Designing a minibinder for a BLUF domain protein

The target, a BLUF domain-containing protein from Microbacteriaceae: MLSVTYVSSAAETFGDADLAELLRQSRENNARSGLTGMLLFKNGRFMQVLEGEEEDVLERYRVIAADPRHTDVTQLLSESIEGRRFPQWSMGFPTPEDAELRRAPGYDAFFDSPQKRRSSWDEPSRAQLLLDWFRQRA

The starting design, a minibinder of 70 residues: SVKEVEDLLLSLLGSFLGVTDAMKKVRRMIRESGEYREELEEILRGLERTREALKRAMKKVLEIMKRMDQ

Structure prediction before any mutation:
Amino acid sequence: MLSVTYVSSAAETFGDADLAELLRQSRENNARSGLTGMLLFKNGRFMQVLEGEEEDVLERYRVIAADPRHTDVTQLLSESIEGRRFPQWSMGFPTPEDAELRRAPGYDAFFDSPQKRRSSWDEPSRAQLLLDWFRQRA
Amino acid sequence: SVKEVEDLLLSLLGSFLGVTDAMKKVRRMIRESGEYREELEEILRGLERTREALKRAMKKVLEIMKRMDQ
């Protein structure tokens, strides 16, 4: 099983309506492909961890790298893993003014607890350490 | 130690993101104004080289981390 972590810059035209659509599309596409992980958005930057079967992860990553909603896609990690670290695919971003985004399926309140790791991360992978770093410093 | 190598990776990542932000600002300045275009393009080329060097450094640190896992 493969885990890929990347960072990228959101297109300058990317706004709140784009967040909702990205969350919906990505949740549907990643669930269909058996992919788990987490996508974070903060201050015009993305960081994502994708987990799944190698061919599915690599195909999704290729599609993502061509997406016009971001630029400067840079892979940080590519690791063989024995098991998934995320129960599903989710997306986190700082609390939006649109309350419906917080209730959208696949939204993760990851940014609401910036000082603490989640209990499921008591022995974090390198990918999870990068996500925690991104939350605090990006 | 493992912690020292992890701290190095995070420091390099911070620098990489900072250079990326500087590049975005320079691109915006070029787009919004024609002033100092040649100088700004020279700055942008230098920043791109720096960004690539940071990527290479991060790759090497990741290779070190892989060896420590052996």

The site spans strands and a helical stretch of the target. The strands supply Val7, Arg45 and the run from Thr74 to Glu79, the helical part supplies Arg126, Leu129, Leu130 and Trp133, and nearby loops carry the acidic Glu12 and Asp72. The binder meets this surface with two helices. All structures and binding effects here are computed, not measured, and may be mistaken.

Each round makes replacements in the best design so far. Replaced residues always belong to the binder, and three-letter names refer to the target unless marked otherwise.

Round 1. The first replacement is aspartate 21 to lysine, in the first helix, where the aspartate forms a salt bridge with Arg45. Predicted binding is reduced. The lysine hardly reaches Arg45, and trading an attractive charge for a repulsive one is the likely cost.

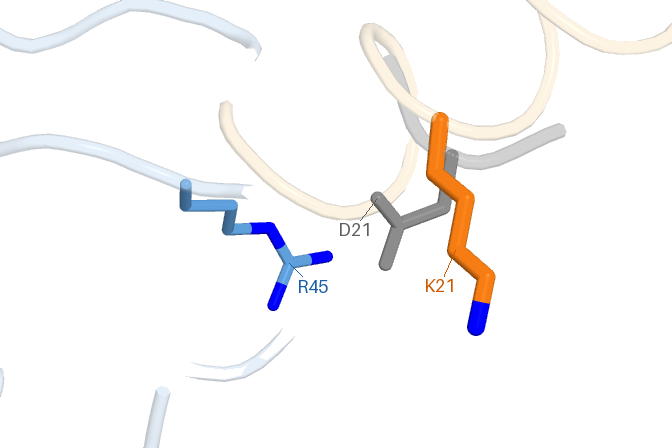
Aspartate 21 to lysine beside target Arg45, with the old side chain in gray, the new one in orange and the target in blue. These views use one predicted model apiece and draw its polar contacts as dashes; a bond that most other predictions lack is treated as absent in the text.

Round 2. Leucine 10, which rests against Trp133 from the first helix, changes to phenylalanine. This is predicted to boost binding, and it is carried forward. The ring reaches Leu129 and Leu130 as well as Trp133, so it probably covers this hydrophobic patch more fully.

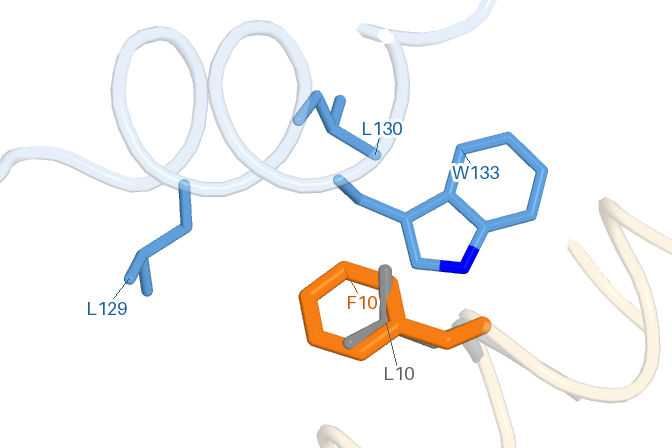
Leucine 10 to phenylalanine, with target Leu129, Leu130 and Trp133.

Round 3. Further along that helix, leucine 17 touches Val7, Arg45 and Trp133, and it changes to methionine. The predicted effect is negative. Methionine keeps those neighbors and adds Phe134, so the contacts do not explain the loss, though holding a more flexible chain still may carry a cost.

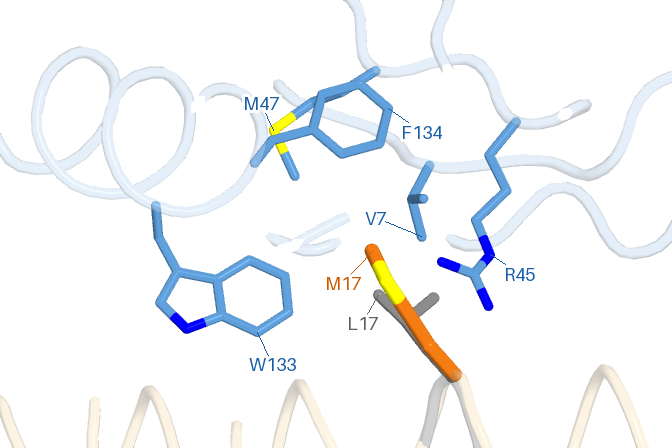
Leucine 17 to methionine among target Val7, Arg45, Met47, Trp133 and Phe134.

Round 4. Glycine 14, in the first helix, only grazes Trp133 and changes to leucine. Predicted binding is essentially unchanged, so glycine stays. The leucine lies against Trp133, but the binder's Met65 loses a backbone hydrogen bond to Arg126, which may offset any gain.

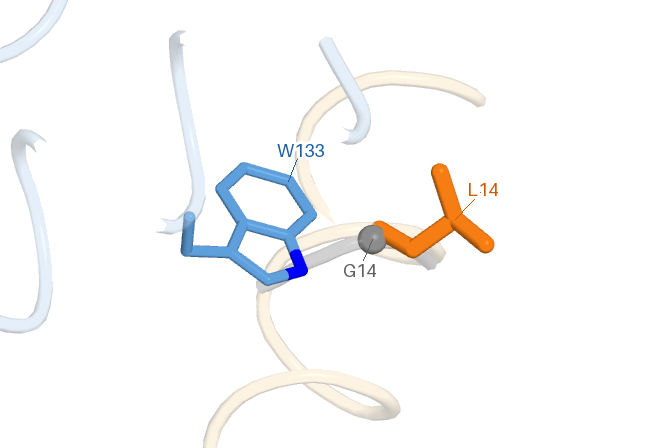
Glycine 14 to leucine next to target Trp133.

Round 5. Two replacements come together: glycine 14 to phenylalanine, near Trp133, and lysine 55 to serine, where the lysine leans on Thr74 from the second helix. The pair is expected to hurt. The ring meets Trp133, while the serine has no lasting contact with the target. Either the added bulk or the lost lysine contact could be responsible.

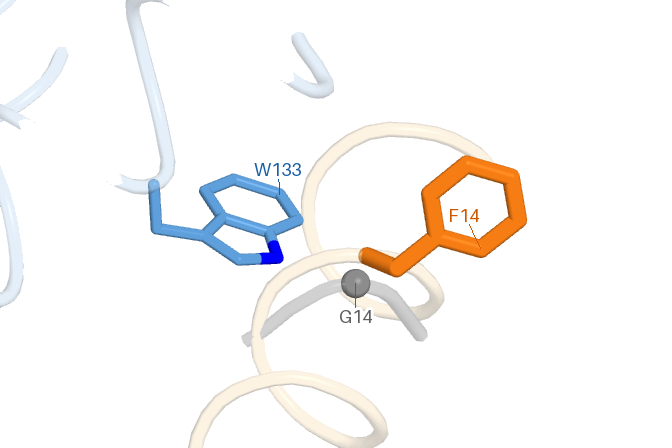
Glycine 14 to phenylalanine next to target Trp133.

Round 6. Aspartate 21, the salt bridge partner of Arg45, now changes to glutamate. The replacement is predicted to be harmless but no better, and it is not kept. Glutamate makes the same bridge. Taken with the lysine in round 1, this suggests that charge matters more here than side chain length.

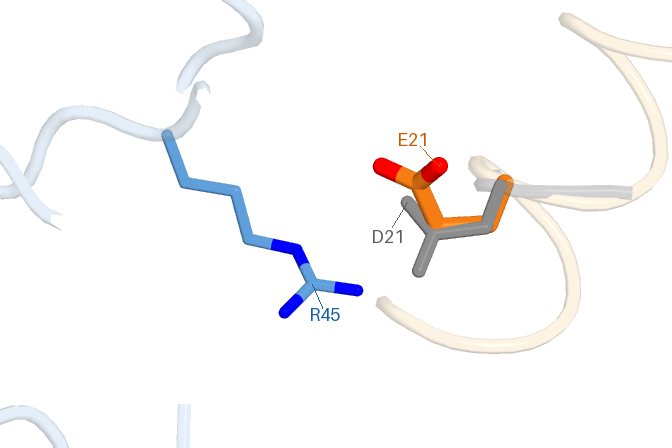
Aspartate 21 to glutamate beside target Arg45.

Round 7. This round changes leucine 13 to aspartate and phenylalanine 16 to histidine, both in the first helix. The leucine sits against Leu76 and Trp133, and the phenylalanine against Thr74. Predicted binding is greatly reduced, and the binder can no longer be placed reliably on the target. Burying a charge among hydrophobic residues is a plausible cause, but the two replacements cannot be separated.

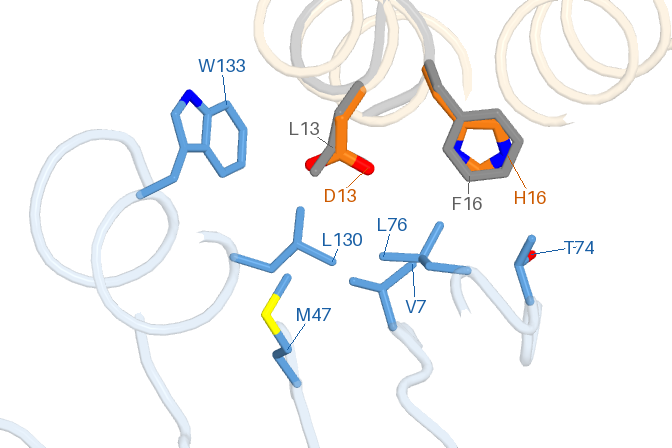
Leucine 13 to aspartate and phenylalanine 16 to histidine, laid onto the earlier design's pose, with target residues including Thr74, Leu76 and Trp133.

Round 8. Lysine 24, which contacts Ser9 from the first helix, changes to phenylalanine. This is predicted to diminish binding. The ring only brushes Glu12 and Thr71, polar neighbors that probably offer an aromatic group little shelter from water.

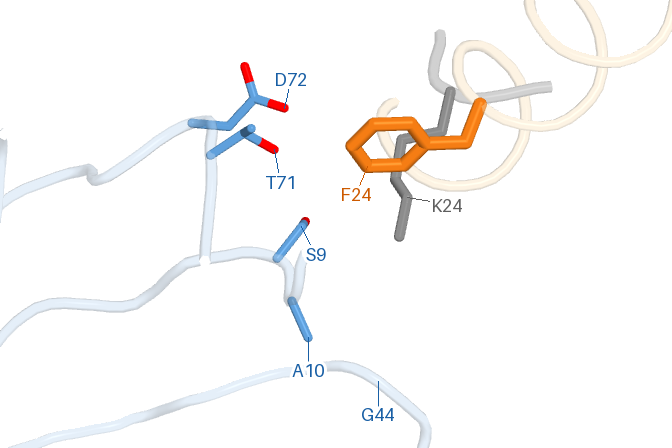
Lysine 24 to phenylalanine, with target Ser9, Ala10, Gly44, Thr71 and Asp72.

Round 9. In the second helix, arginine 51 pairs with the opposite charge of Asp72 and changes to asparagine. The predicted effect is about neutral, and arginine remains. Asparagine makes no consistent contact with the target, which suggests that this salt bridge contributes little, as is common for charge pairs exposed to water.

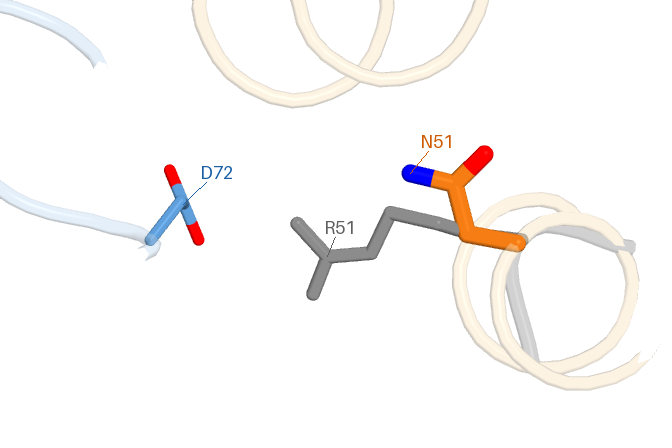
Arginine 51 to asparagine near target Asp72.

Round 10. Leucine 62, lying against Leu77 from the second helix, changes to glutamine. Predicted binding is improved, and this becomes the best design so far. The glutamine touches Leu76 and hydrogen bonds to the backbone of Gln75 and Leu76. An amide can satisfy a strand's exposed backbone groups as leucine cannot, which may explain the gain. Other contacts shift too: the binder's Glu6 gains a salt bridge with Arg126, and its Leu17 leaves Val7 and gains a backbone hydrogen bond to Arg45.

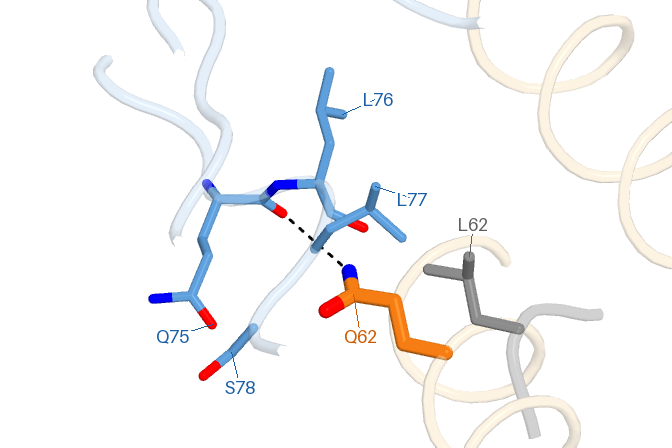
Leucine 62 to glutamine along target Gln75, Leu76, Leu77 and Ser78.

Round 11. Phenylalanine 16, whose ring rests on Thr74, changes to tyrosine. Predicted binding stays about the same, and phenylalanine is retained. Tyrosine keeps the contact and adds a hydrogen bond to Thr74, which perhaps only repays the hydroxyl's lost bonds to water.

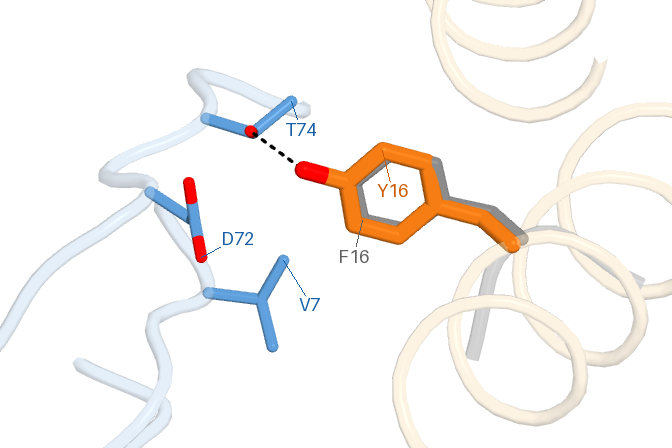
Phenylalanine 16 to tyrosine, with target Val7, Asp72 and Thr74.

Round 12. The replacements are phenylalanine 10 back to leucine and leucine 17 to glycine. The phenylalanine covers Leu129, Leu130 and Trp133, while leucine 17 meets Arg45 and Trp133. Together they are predicted to be very harmful, and no dependable bound arrangement emerges. Both remove hydrophobic bulk around Trp133, and glycine can also loosen a helix, so the core of the interface probably gives way.

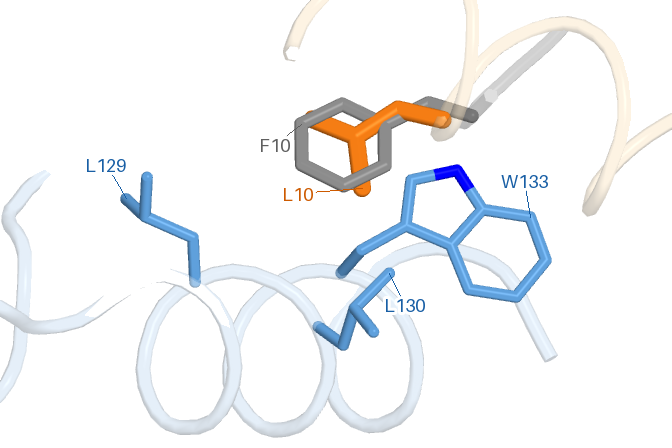
Phenylalanine 10 to leucine, with target Leu129, Leu130 and Trp133.

Round 13. Glycine 14, still at the fringe of Trp133, changes to methionine. The predicted effect is strongly negative. Methionine reaches Trp133 and Arg137, while the binder's Leu17 loses its backbone hydrogen bond to Arg45 and its Glu6 sits less closely against Arg126. Leucine was tolerated here in an earlier design, so size alone is not the explanation. The longer reach of methionine may disturb how the helix settles.

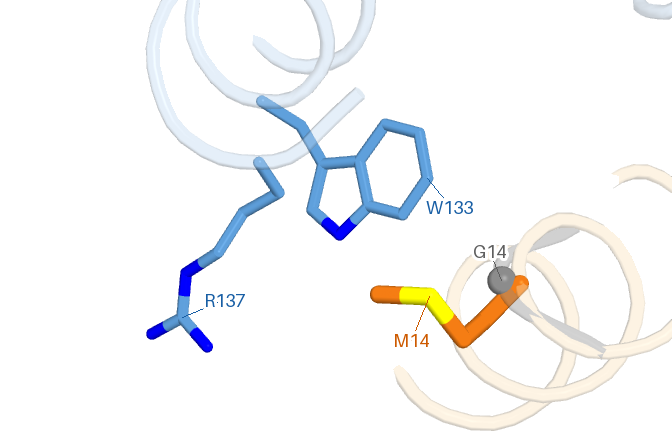
Glycine 14 to methionine near target Trp133 and Arg137.

Round 14. Leucine 17 to aspartate is combined with aspartate 69 to tyrosine. The leucine contacts Arg45 and Trp133, and aspartate 69, at the end of the second helix, bridges to Arg126 while lying near the like charge of Glu79. The combination is expected to hurt badly. The new aspartate forms a salt bridge with Arg45, and the tyrosine touches Arg126 without the former charge pairing. A charge beside Trp133, the lost bridge to Arg126, or both could account for the drop.

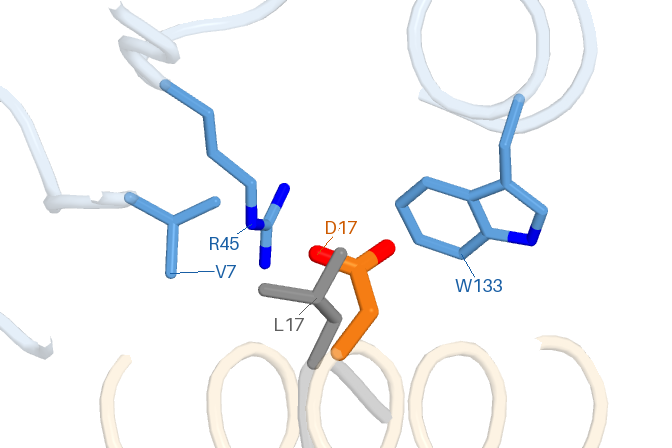
Leucine 17 to aspartate among target Val7, Arg45 and Trp133.

Round 15. Methionine 65, which lies against Leu77 and Arg126 from the second helix, changes to glutamate. Predicted binding is sharply reduced. The glutamate forms a salt bridge with Arg126 but gives up Leu77, and the binder's Glu6 loses its own bridge to that arginine. The design seems to sacrifice a hydrophobic contact merely to exchange one charge pair for another.

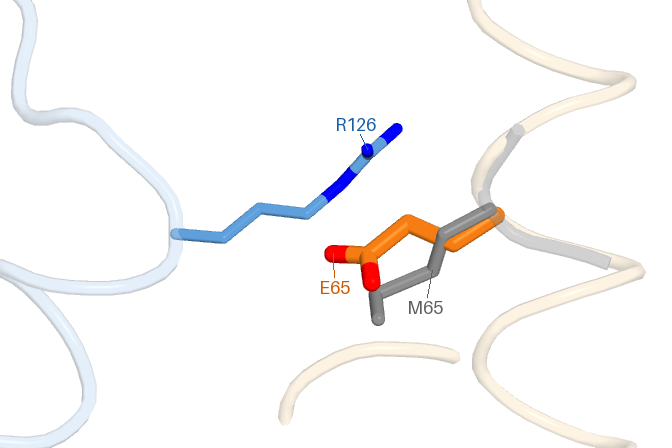
Methionine 65 to glutamate beside target Arg126, with the old binder laid onto the new pose.

Round 16. The second helix takes two replacements, methionine 58 to phenylalanine and methionine 65 to phenylalanine. The former methionine touches Leu76, and the latter Leu77 and Arg126. The pair is predicted to be helpful, and both are carried forward. The rings keep those contacts, with position 58 also reaching Thr74. Elsewhere, the binder's Leu9, Phe16 and Gln62 pick up target Leu130, Val7 and Leu77, respectively. Larger, stiffer side chains may seat the binder more snugly, though neither can be credited alone.

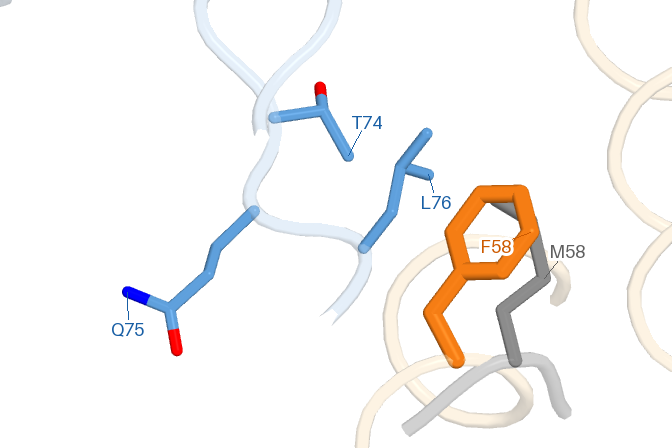
Methionine 58 to phenylalanine along target Thr74, Gln75 and Leu76.

Round 17. Leucine 17, in contact with Arg45 and Trp133, changes to phenylalanine. This leaves predicted binding about unchanged, so leucine stays. The ring keeps the old contacts and adds Val7 and Phe134. As with methionine in round 3, touching more of the target from here brings no evident benefit.

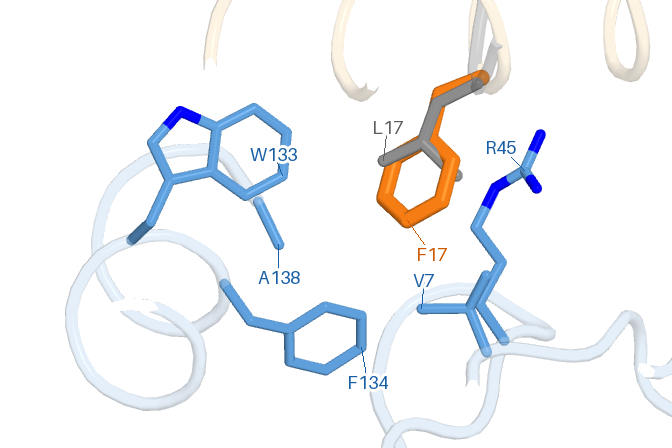
Leucine 17 to phenylalanine among target Val7, Arg45, Trp133, Phe134 and Ala138.

Round 18. Phenylalanine 16 to tyrosine is paired with leucine 17 to phenylalanine. The old ring touches Val7 and Thr74, and the leucine Arg45 and Trp133. The predicted effect is roughly neutral, and neither is kept. Tyrosine hydrogen bonds to Thr74 but leaves Val7, while the new phenylalanine reaches Val7 and Phe134. Each was neutral alone, and they show no sign of reinforcing each other.

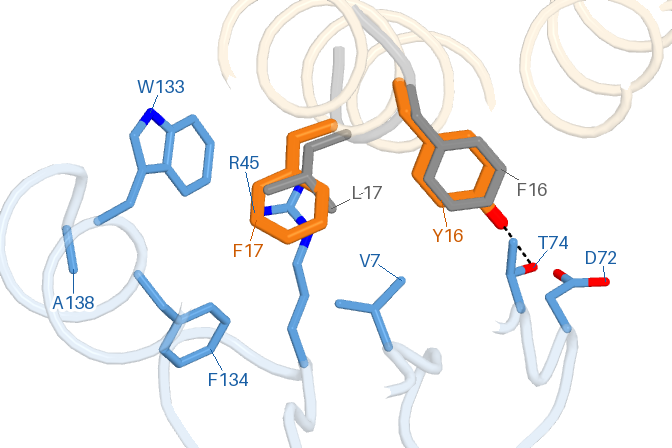
Leucine 17 to phenylalanine and phenylalanine 16 to tyrosine, with target residues including Val7, Arg45, Thr74 and Trp133.

Round 19. Leucine 9, which meets Leu130 from the first helix, changes to tyrosine. This is predicted to diminish binding greatly. The tyrosine keeps Leu130, touches Leu76 and hydrogen bonds to its backbone. However, the binder's Phe16, Phe58 and Gln62 lose their packing against target Val7, Thr74 and Leu76, respectively, so the larger ring may wedge the surrounding interface apart.

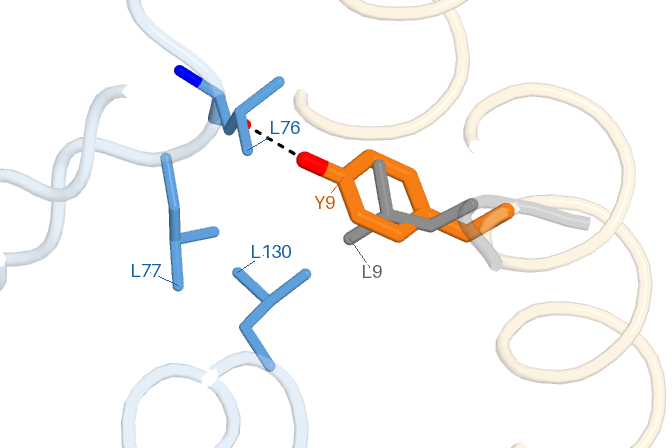
Leucine 9 to tyrosine, with target Leu76, Leu77 and Leu130.

The best design overall comes from round 16. It carries leucine 10 to phenylalanine, methionine 58 to phenylalanine, leucine 62 to glutamine and methionine 65 to phenylalanine. Its predicted binding is greatly improved over the start, and its interface is modelled with confidence.

The final sequence: SVKEVEDLLFSLLGSFLGVTDAMKKVRRMIRESGEYREELEEILRGLERTREALKRAFKKVQEIFKRMDQ

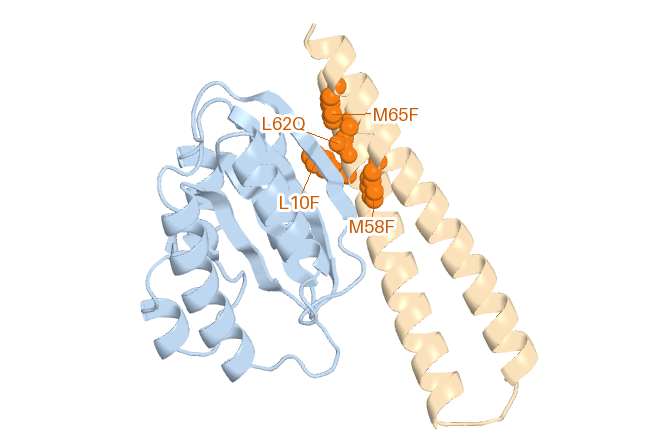
The whole final complex, with the target in pale blue, the binder in pale orange and the side chains that differ from the start as orange spheres.

Against this target, the predictions favor a hydrophobic face on the binder's first helix. That means phenylalanine at 10 over Leu129, Leu130 and Trp133, leucines at 9 and 13, leucine or phenylalanine at 17, and phenylalanine or tyrosine at 16 against Thr74. On the second helix, they favor phenylalanines at 58 and 65 together, along the strand from Thr74 to Leu77, with a glutamine at 62 to hydrogen bond to the strand's backbone (at Ser78 in the final design). An acidic residue at 21 suits Arg45, and acids at 6 and 69 pair with Arg126, while the bridge from 51 to Asp72 appears dispensable.

The predictions disfavor tyrosine at 9, methionine at 14 or 17, lysine at 21, phenylalanine at 24 and glutamate at 65. Aspartate at 13 or 17 and glycine at 17 also look risky, though each appears only alongside another replacement. A new salt bridge or hydrogen bond is not expected to help when it comes at the expense of the central hydrophobic packing.